# Substitutions in an antibody Fv against an Arcobacter DUF448 protein

## The starting design

The starting design was an antibody Fv that sat against a largely helical face of a DUF448 domain-containing protein from Arcobacter sp. All structures and binding effects described here were predicted by computation, and none was measured.

Target sequence, possibly one domain of the protein: MDLVKKPVRTCINCRGKFHQNNLLRLQCINKQLDVYKGFGRSFYLCDDCVNQDINRLCKSIYRQCKNKADYEKQLKEIIEEWMTK

Starting design: VH: QVQLQESGAEVMKPGASVKISCKATGYIDDDLIIEWMKQRPGGGLEYIGEIFIKSGFTYYNEKFKGKATFTADTSSNTAYMQLSSLTSEDSAVYYCARYKARYYYWGQGTTLTVSS VL: DIELTQSPATLSVTPGDSVSLSCRASQSVNRFLHWYQQKSHEPPRLLIKYASTLQSGIPSRFSGSGSGTDFTLSINSVETEDFGMYFCGQGYSATPTFGGGTKLEIK

Here is the predicted structure of the unmutated complex.
């Protein structure tokens, strides 16, 4: 029997579609990358993509955030916390 | 399958500028990103940067800022790299490449020779 | 930037020999180290991704090991088609970098 389904969202890196609860949810605010804080525009990375090269993920984030800020350190920290949950 | 075709070999004098093209053909989606690489004779690859064809967004390796400039023509799916203020250190093979489905698709390379 | 140092610069062998190529990173790249083969006048070809995963279509005589800063590409029983250049590349930073290469040549 079907439980209450989460919305389906698109991974910004692979363009795959996944239930929201299976996705890392991110946002850009003032050229800073962070996990979603409950307000504003957000975007998603799927579990498979969080295991890919950081340089690949950074490209997807540059496109999504429409700026050239240095997201590498923030991204690594966020992924590390995501992977330990 | 996607194919990348680069413009032909160039021989240039120091101080000049050159523009190298990379045309993508075959299956092309909205996420076309063209990466540029430099390889000196007998050496390894250096990542120069990339351009997102549709949006025009660019990312440059800090080492190549001021040396390389990327542009694109969305209607022809062609990326361009201009190299300015050429010196002998710019003599190299320049590759364009596209990463898709965890695989790199490479252009054939453009040989640039800068000599006085 | 993360510097990758490959050794030896040149490795001369006879077909049938087994060899190991080294790649050292100036700081940890975790498992995000990839190995490429490049023959004369050709673009690079991916052999091993993420330190140890064999790329589809690559012969099983190629293998990779290591993590962090020290990585090895091994070729068991070198064949004549294996002669050429071998490069490591890292994807752990926003700006990918590559080693200077190891030339595998016939003795």
């Amino acid at each position: 029997m079907d439980l209450v389904k989460k919305p389906v969202r698109t991974c910004i890196n692979c363009r795959g579609k996944f239930h929201q609860n299976n996705l890392l949810r991110l946002q850009c605010i003032n050229k800073q990358l962070d996990v979603y804080k409950g307000f504003g525009r957000s975007f998603y990375l799927c579990d498979d993509c969080v295991n890919q090269d950081i340089n690949r993920l950074c490209k997807s984030i540059y496109r999504q955030c429409k700026n050239k800020a240095d997201y590498e350190k923030q991204l690594k920290e966020i992924i590390e916390e995501w992977m330990t949950k | 399958q996607v194919q990348l075709q680069e413009s032909g070999a160039e021989v240039m004098k120091p101080g000049a500028s050159v523009k190298i093209s990379c045309k993508a053909t075959g299956y092309i989606d909205d996420d076309l990103i063209i990466e540029w690489m430099k390889q000196r004779p007998g050496g390894g690859l250096e990542y120069i940067g990339e351009i997102f064809i549709k949006s025009g967004f660019t990312y440059y390796n800090e080492k190549f800022k001021g040396k390389a400039t990327f542009t694109a023509d969305t209607s022809s799916n062609t990326a361009y790299m201009q190299l300015s203020s050429l010196t002998s250190e710019d003599s190299a093979v320049y590759y364009c490449a596209r990463y898709k489905a965890r695989y790199y698709y490479w252009g054939q390379g453009t040989t640039l020779t800068v000599s006085s | 930037d993360i510097e990758l140092t490959q050794s030896p610069a040149t490795l001369s062998v006879t077909p049938g020999d087994s060899v190991s190529l080294s790649c050292r990173a100036s700081q940890s790249v975790n498992r995000f180290l990839h190995w490429y083969q490049q023959k004369s006048h050709e673009p690079p070809r991916l052999l091993i991704k993420y330190a140890s995963t064999l790329q589809s279509g690559i012969p099983s005589r190629f293998s990779g090991s290591g993590s962090g800063t020290d990585f090895t590409l091994s070729i068991n029983s070198v064949e004549t088609e294996d002669f050429g250049m071998y490069f490591c590349g890292q994807g752990y930073s926003a700006t990918p970098t590559f080693g200077g290469g190891t030339k595998l040549e016939i003795k």

Numbering runs sequentially along each chain rather than following an antibody scheme. Binder residues carry VH or VL, and unprefixed residues belong to the target.

VH faced a basic stretch of helix. VH Glu35 formed salt bridges with Arg56 and Lys59, VH Glu50 paired with Lys59, and CDR-H2 aromatics lay against Lys59, Tyr62 and Arg63. From CDR-H3, VH Arg102 made a salt bridge with Asp48. VL covered Asn51 through Asn55, and its CDR-L3 reached Glu72 and Lys76. Each round was made from, and compared with, the best design so far, called the incumbent.

## Round 1: VH F57H + VH Y104L

VH Phe57 in CDR-H2 lay against Tyr62, and VH Tyr104 in CDR-H3 hydrogen-bonded to Arg56. The variant was predicted to lose much affinity. The histidine found no stable contact, the leucine only grazed Arg56, and VL Pro96 left Asn55. Both the more polar ring and the missing hydroxyl may have contributed.

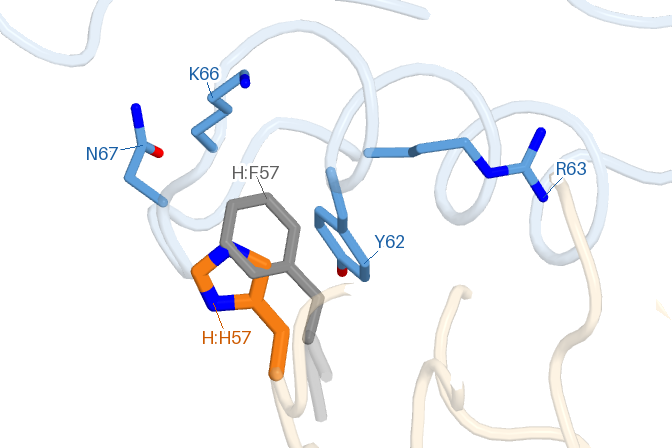
VH F57H near Tyr62 and Arg63, with the old side chain gray, the new one orange and target residues blue. The close-ups each come from a single predicted structure, whose polar contacts are dashed; the text follows the consensus of the predictions, so the two can differ.

## Round 2: VH D31Y + VL G91R

VH Asp31 in CDR-H1 brushed Arg15 and Arg63, while VL Gly91 in CDR-L3 made backbone-to-backbone hydrogen bonds with Ile54 and Asn55. Set against the target, the variant showed a computed loss in affinity. It bound in a different pose, with the tyrosine against Arg15 and hydrogen-bonded to Gln64. The arginine made backbone hydrogen bonds to Gln52 and Arg56, but its charge sat near Arg56, probably a source of repulsion.

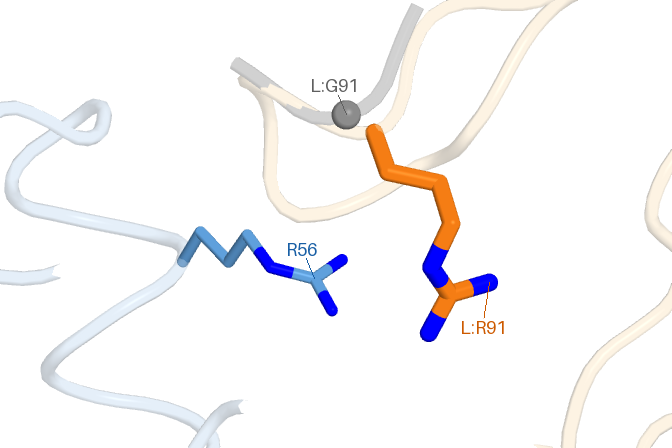
VL G91R near Arg56, with the old binder laid onto the new pose.

## Round 3: VH E50Q + VH F57E

VH Glu50 in CDR-H2 rested against Lys59 in a salt bridge, and VH Phe57 covered Tyr62. The predicted outcome for binding was a steep decline. No reliable pose emerged. Glutamine cannot balance a lysine's charge and glutamate offers no aromatic face, so two supports were probably removed together.

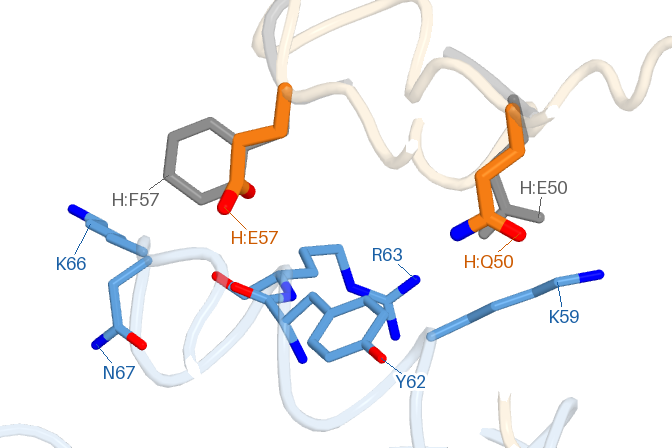
VH E50Q + VH F57E laid onto the earlier pose, near Lys59 and Tyr62.

## Round 4: VH Y99A + VH A101S

In CDR-H3, VH Tyr99 leaned on Arg56 and VH Ala101 had no stable contact. The model flagged this pair as probably tighter than the incumbent, and both substitutions were carried forward. The alanine still touched Arg56, and the serine brushed Gln52. Arg56 exchanged its hydrogen bond to VH Tyr104 for a salt bridge with VH Glu50, while VH Asp30 reached Arg15 and VH Tyr59 reached Lys59. This rearrangement may have helped, but neither substitution could be credited alone.

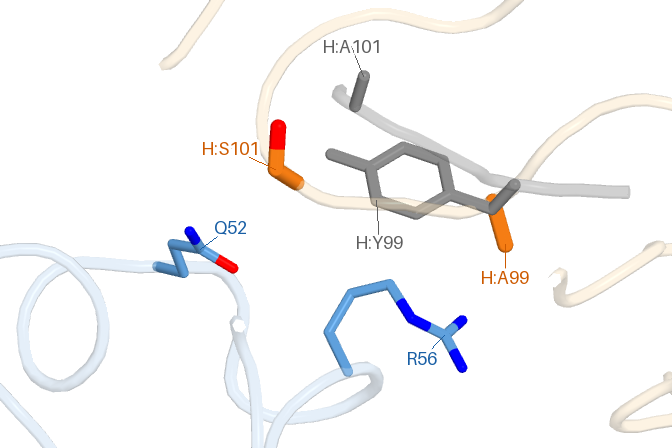
VH Y99A + VH A101S near Gln52 and Arg56.

## Round 5: VL R31P + VL Y92Q

VL Arg31 in CDR-L1 hydrogen-bonded to Asn51. VL Tyr92 in CDR-L3 lay against Ile54 and Lys76, with a backbone hydrogen bond to the latter. The variant was expected to give up much of the incumbent's affinity. Proline, which has no hydrogen-bond donor, made no lasting contact. Glutamine bonded to Lys76 without covering Ile54, and VL Tyr50 left Asp53. VL Phe32 moved onto Ile54, apparently too little compensation.

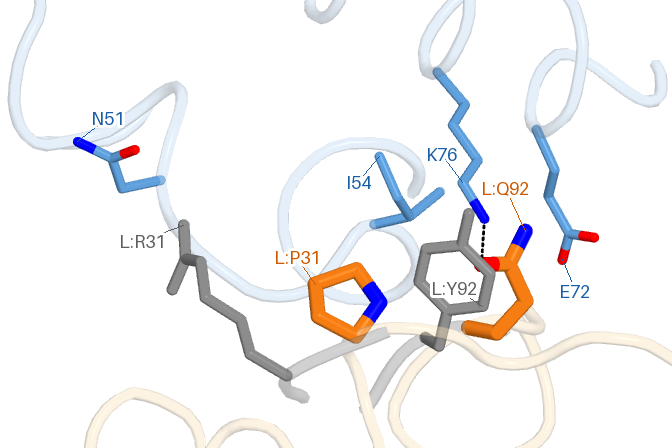
VL R31P + VL Y92Q near Asn51, Ile54 and Lys76.

## Round 6: VH S55Q + VH T58W

In CDR-H2, VH Ser55 grazed Arg63 and the backbone of VH Thr58 hydrogen-bonded to Lys68. Against the target, the pair registered a large computed loss in affinity. The glutamine settled against Arg63 and the tryptophan kept the backbone bond. Other VH packing appeared, but the VH Glu50 bridge to Arg56 and a hydrogen bond from framework VH Tyr47 to Lys59 vanished. The added bulk may have disturbed these polar pairings.

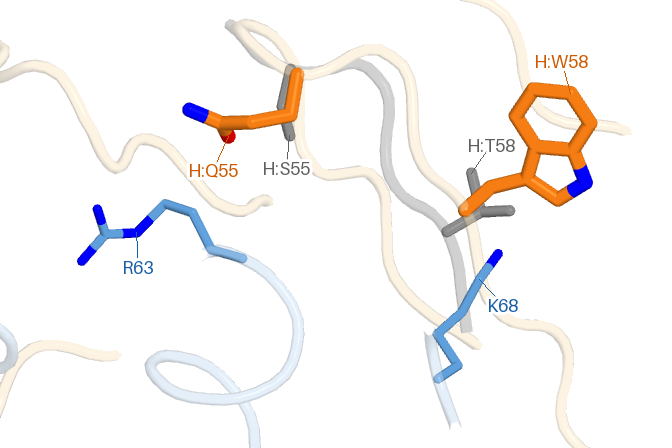
VH S55Q + VH T58W near Arg63 and Lys68, with the old binder laid onto the new pose.

## Round 7: VH Y59I + VL F32L

VH Tyr59 in CDR-H2 spanned Lys59 and Tyr62, and VL Phe32 in CDR-L1 covered Gln52 and Asp53. For binding, the modelled result was a sharp decline. The isoleucine kept only Tyr62, the leucine merely skimmed Asn51 through Ile54, and VL Arg31 lost the Asn51 backbone. VH Glu35 gained a bridge to Lys59, but the branched side chains seemed poor replacements for flat rings.

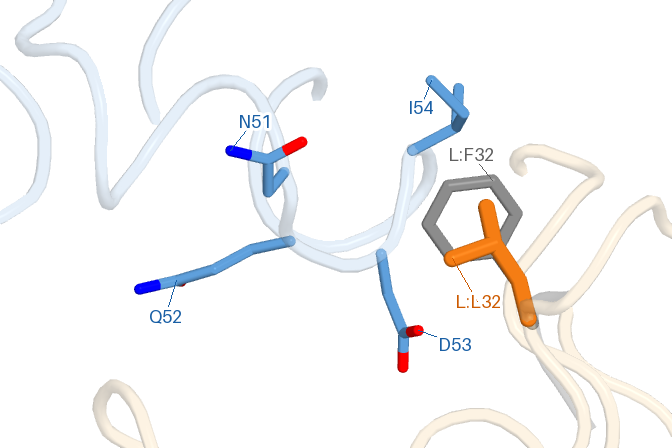
VL F32L near Asn51, Gln52, Asp53 and Ile54.

## Round 8: VH F52D + VL G91F

VH Phe52 in CDR-H2 lay along Lys59 and Arg63, and VL Gly91 held the backbone of Ile54 and Asn55. The prediction marked the variant as probably indistinguishable from the incumbent, which stayed. The pose shifted, leaving the aspartate against Arg63 and the phenylalanine's backbone bonded to Gln52. Arg56 lost its bridges to VH Glu35 and VH Glu50, while VH Asp31 gained one to Arg15. An added acid on this basic face may have offset the losses.

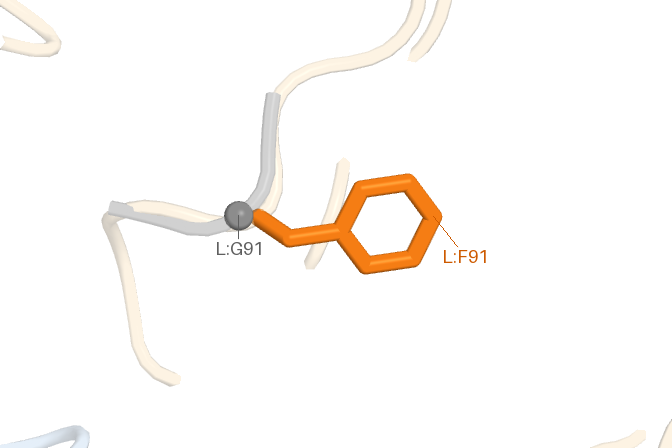
VL G91F with the old binder laid onto the new pose and no target residue close enough to draw.

## Round 9: VH D31K + VL A94E

VH Asp31 lightly touched Arg63. VL Ala94 in CDR-L3 sat against Cys58, its backbone hydrogen-bonded to Lys59 and Glu72. The variant was predicted to suffer a large drop in affinity. It could not be placed with confidence. Like charges are a plausible cause, with lysine introduced near Arg63 and glutamate near Glu72.

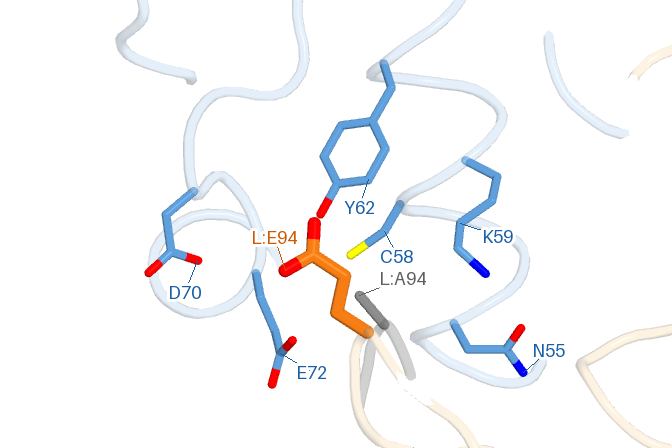
VL A94E laid onto the earlier pose, near Cys58, Lys59 and Glu72.

## Round 10: VH F57I + VL P96S

VH Phe57 by now contacted Tyr62, Arg63 and Lys68, and VL Pro96 in CDR-L3 rested on Asn55. Evaluated against the target, the variant showed a heavy computed loss in affinity. Its pose was uncertain. Isoleucine probably could not cover what the ring had, and serine may have loosened a loop that bound through its backbone.

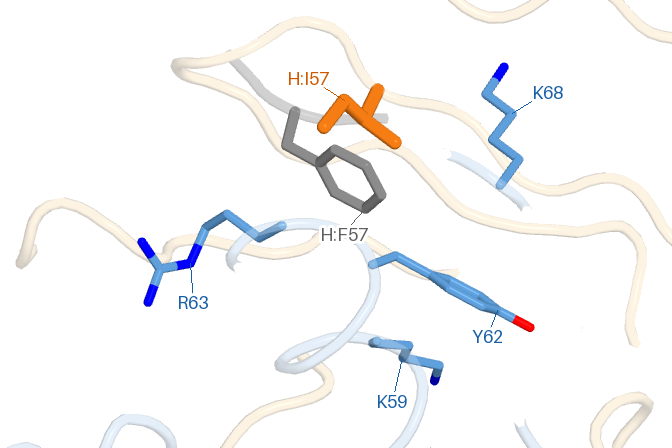
VH F57I near Lys59, Tyr62, Arg63 and Lys68.

## Round 11: VH F52Y + VL G91A

VH Phe52 contacted Lys59 and Arg63, and VL Gly91 bonded to the Ile54 and Asn55 backbone. The expected outcome for binding was a large decline. The pose moved, the tyrosine kept only Arg63, and the alanine's backbone bonded to Gln52. Both glutamate bridges to Arg56 broke. Every replacement of VL Gly91 came with a changed pose, suggesting that the original fit left no room for a side chain. The contacts did not explain why round 8 fared so much better.

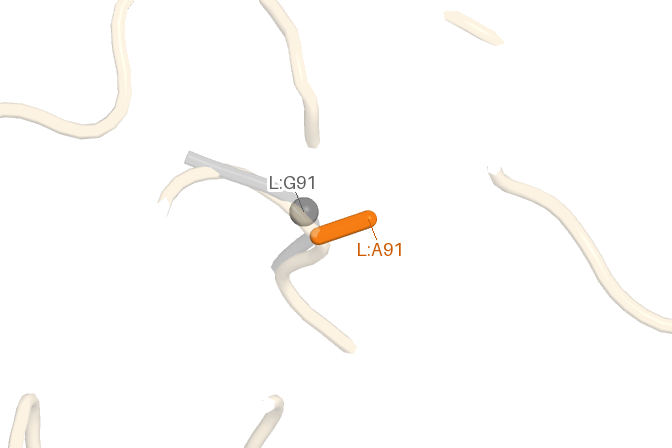
VL G91A with the old binder laid onto the new pose and no target residue near enough to show.

## Round 12: VH T58Y + VL R31S

VH Thr58 bonded to Lys68 through its backbone, and VL Arg31 hydrogen-bonded to Asn51. The model flagged the pair as probably far looser than the incumbent. No dependable pose was found. Serine was likely too short to reach Asn51, and, as in round 6, a large ring may have suited VH position 58 poorly.

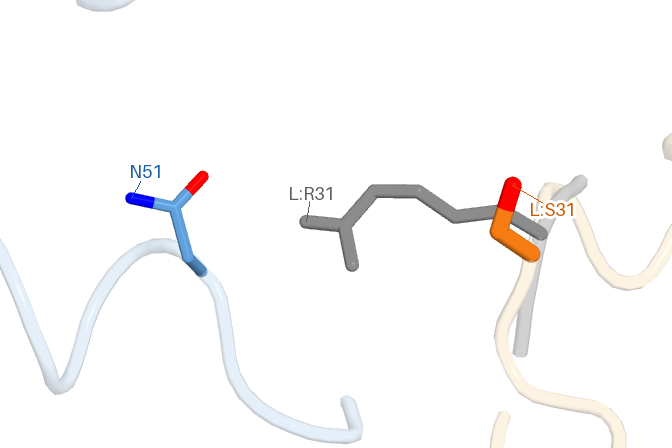
VL R31S laid onto the earlier pose, near Asn51.

## Round 13: VL F32D + VL Y50F

VL Phe32 and, from CDR-L2, VL Tyr50 both lay over Gln52 and Asp53, with the tyrosine also bonded to the Asp53 backbone. The variant was predicted to fall far below the incumbent in affinity. In a shifted pose, the aspartate only brushed Gln52, the phenylalanine held nothing steadily, and both bridges to Arg56 were lost. An acid near Asp53 and the loss of the hydroxyl could each have done harm.

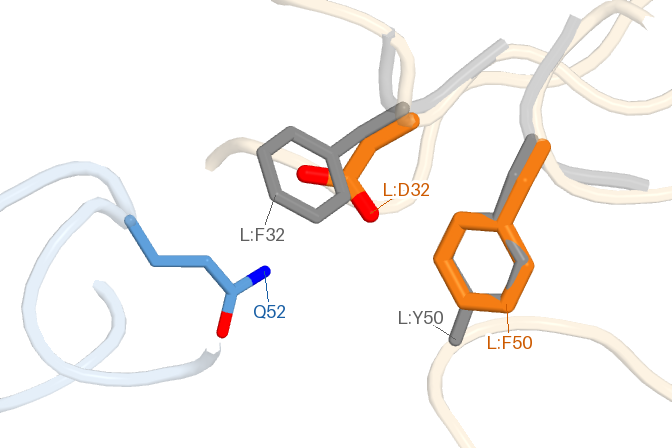
VL F32D + VL Y50F near Gln52, with the old binder laid onto the new pose.

## Round 14: VH Y59L + VL Y92G

VH Tyr59 covered Lys59 and Tyr62, and VL Tyr92 covered Ile54 and Lys76. The computed result against the target was a large loss in affinity. The complex had no well-defined arrangement, perhaps because each chain had lost a ring that bridged neighbouring target residues.

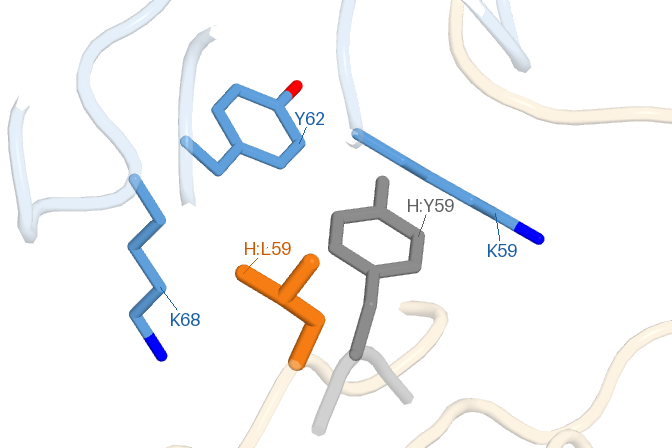
VH Y59L near Lys59, Tyr62 and Lys68.

## Round 15: VH Y59W + VL A94Y

VH Tyr59 rested on Lys59 and Tyr62, while VL Ala94 touched Cys58 and made backbone bonds to Lys59 and Glu72. The modelled outcome for binding was a severe decline. The binder could not be positioned reliably. Two enlarged side chains approaching the same stretch of helix may have crowded it.

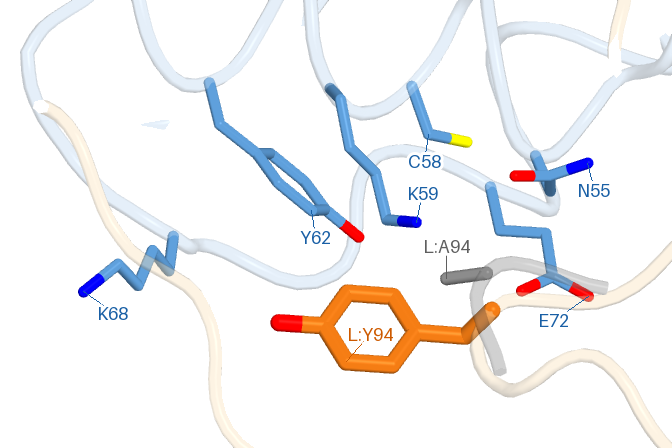
VL A94Y laid onto the earlier pose, near Cys58, Lys59, Tyr62 and Glu72.

## Round 16: VH D31N + VH R102Y

VH Asp31 skimmed Arg63, and VH Arg102 by now only grazed Asp48. The prediction marked this variant as probably tighter, and it became the incumbent. The asparagine lay against Arg15 and hydrogen-bonded to Arg63 and the Asn13 backbone, while the tyrosine had no lasting contact. VH Ser101 gained a bond to the Asp53 backbone as VL Tyr50 lost its own. An amide can donate a hydrogen bond to a backbone carbonyl where a carboxylate cannot, which may have helped, as might removing an arginine from a binder facing a basic surface.

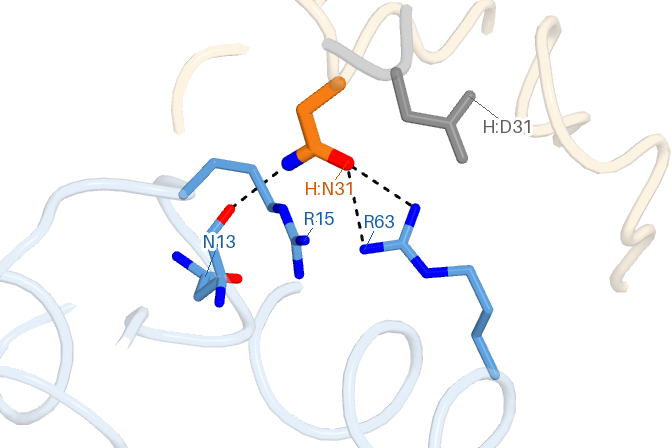
VH D31N near Asn13, Arg15 and Arg63.

## Round 17: VH A99Y + VH Y102G

Neither VH Ala99 nor VH Tyr102 had a stable target contact in the incumbent. The variant was predicted to gain affinity, and both substitutions were kept. The restored VH Tyr99 lay against Arg56, and the glycine held no steady contact. VH Tyr104 bonded to Arg56 again and VL Tyr50 regained Gln52 and the Asp53 backbone, although VH Glu50 left Arg56 and VH Asn31 lost its bond to Arg63. Glycine may have let CDR-H3 settle. Since removing VH Tyr99 had also accompanied a predicted gain, its value possibly depended on the rest of the loop.

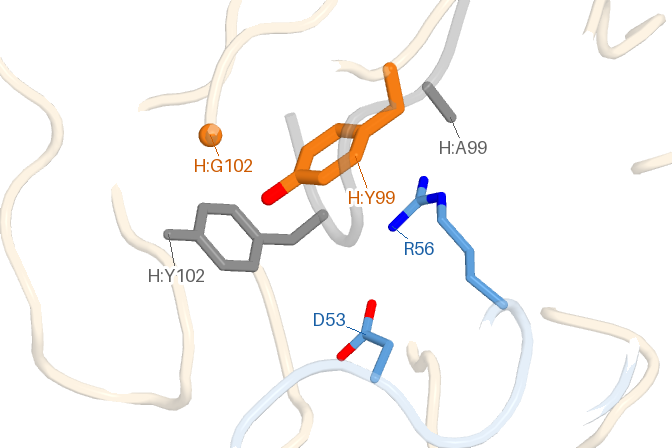
VH A99Y + VH Y102G near Asp53 and Arg56.

## Round 18: VH T58P + VL Y50V

VH Thr58 held Lys68 through its backbone, and VL Tyr50 touched Gln52 and bonded to the Asp53 backbone. Against the target, the variant showed a computed loss in affinity, and the incumbent stayed. The proline only brushed Lys68, and the valine kept Gln52 but not Asp53. A new bridge from VH Glu50 to Arg63 apparently did not repay the lost hydrogen bonds.

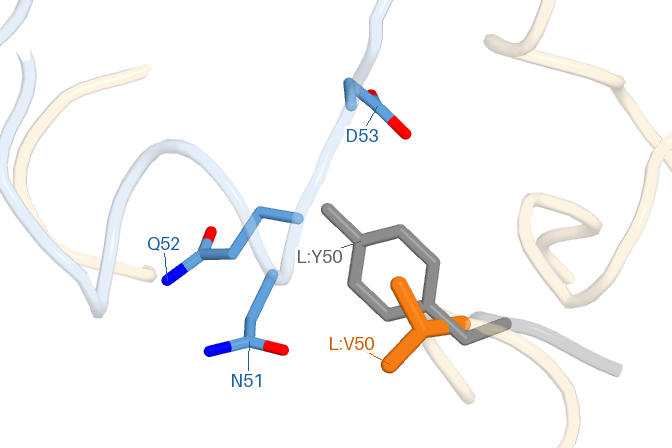
VL Y50V near Asn51, Gln52 and Asp53.

## The final design

The best design came from round 17 and differed from the start by VH D31N + VH A101S + VH R102G. It was predicted to bind far better than the starting design, with a confidently modelled interface.

Final design: VH: QVQLQESGAEVMKPGASVKISCKATGYIDDNLIIEWMKQRPGGGLEYIGEIFIKSGFTYYNEKFKGKATFTADTSSNTAYMQLSSLTSEDSAVYYCARYKSGYYYWGQGTTLTVSS VL: DIELTQSPATLSVTPGDSVSLSCRASQSVNRFLHWYQQKSHEPPRLLIKYASTLQSGIPSRFSGSGSGTDFTLSINSVETEDFGMYFCGQGYSATPTFGGGTKLEIK

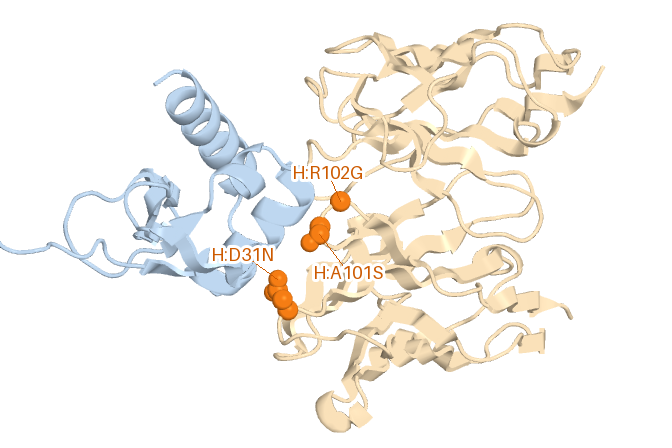
The whole final complex, with the target pale blue, the binder pale orange and side chains that differ from the start as orange spheres.

## What this target wants from a binder

The predictions favor acids and aromatic rings against the basic helix. In the final design, VH Glu35, VH Tyr99 and VH Tyr104 held Arg56, while VH Glu50, VH Tyr47 and VH Tyr59 held Lys59. VH Phe52, VH Phe57 and VH Tyr59 covered Tyr62 and Arg63 between them, and the VH Thr58 backbone bonded to Lys68. At the edges, the predictions favor an amide at VH position 31, facing Asn13 and Arg15, and small neutral residues at VH positions 101 and 102.

Across Asn51 to Asp53, they favor the rings and hydrogen-bond donors of VL Arg31, VL Phe32, VL His34 and VL Tyr50. CDR-L3 bound largely through its backbone, with compact VL Gly91, VL Ala94 and VL Pro96 close to the target and VL Tyr92 across Ile54 and Lys76.

The predictions argue against replacing the rings at VH positions 57 and 59 or VL positions 32, 50 and 92, adding bulk at VH position 58 or VL position 94, and placing like charges near Arg56, Arg63, Asp53 or Glu72. Because substitutions always came in pairs, each single-position preference remains an inference.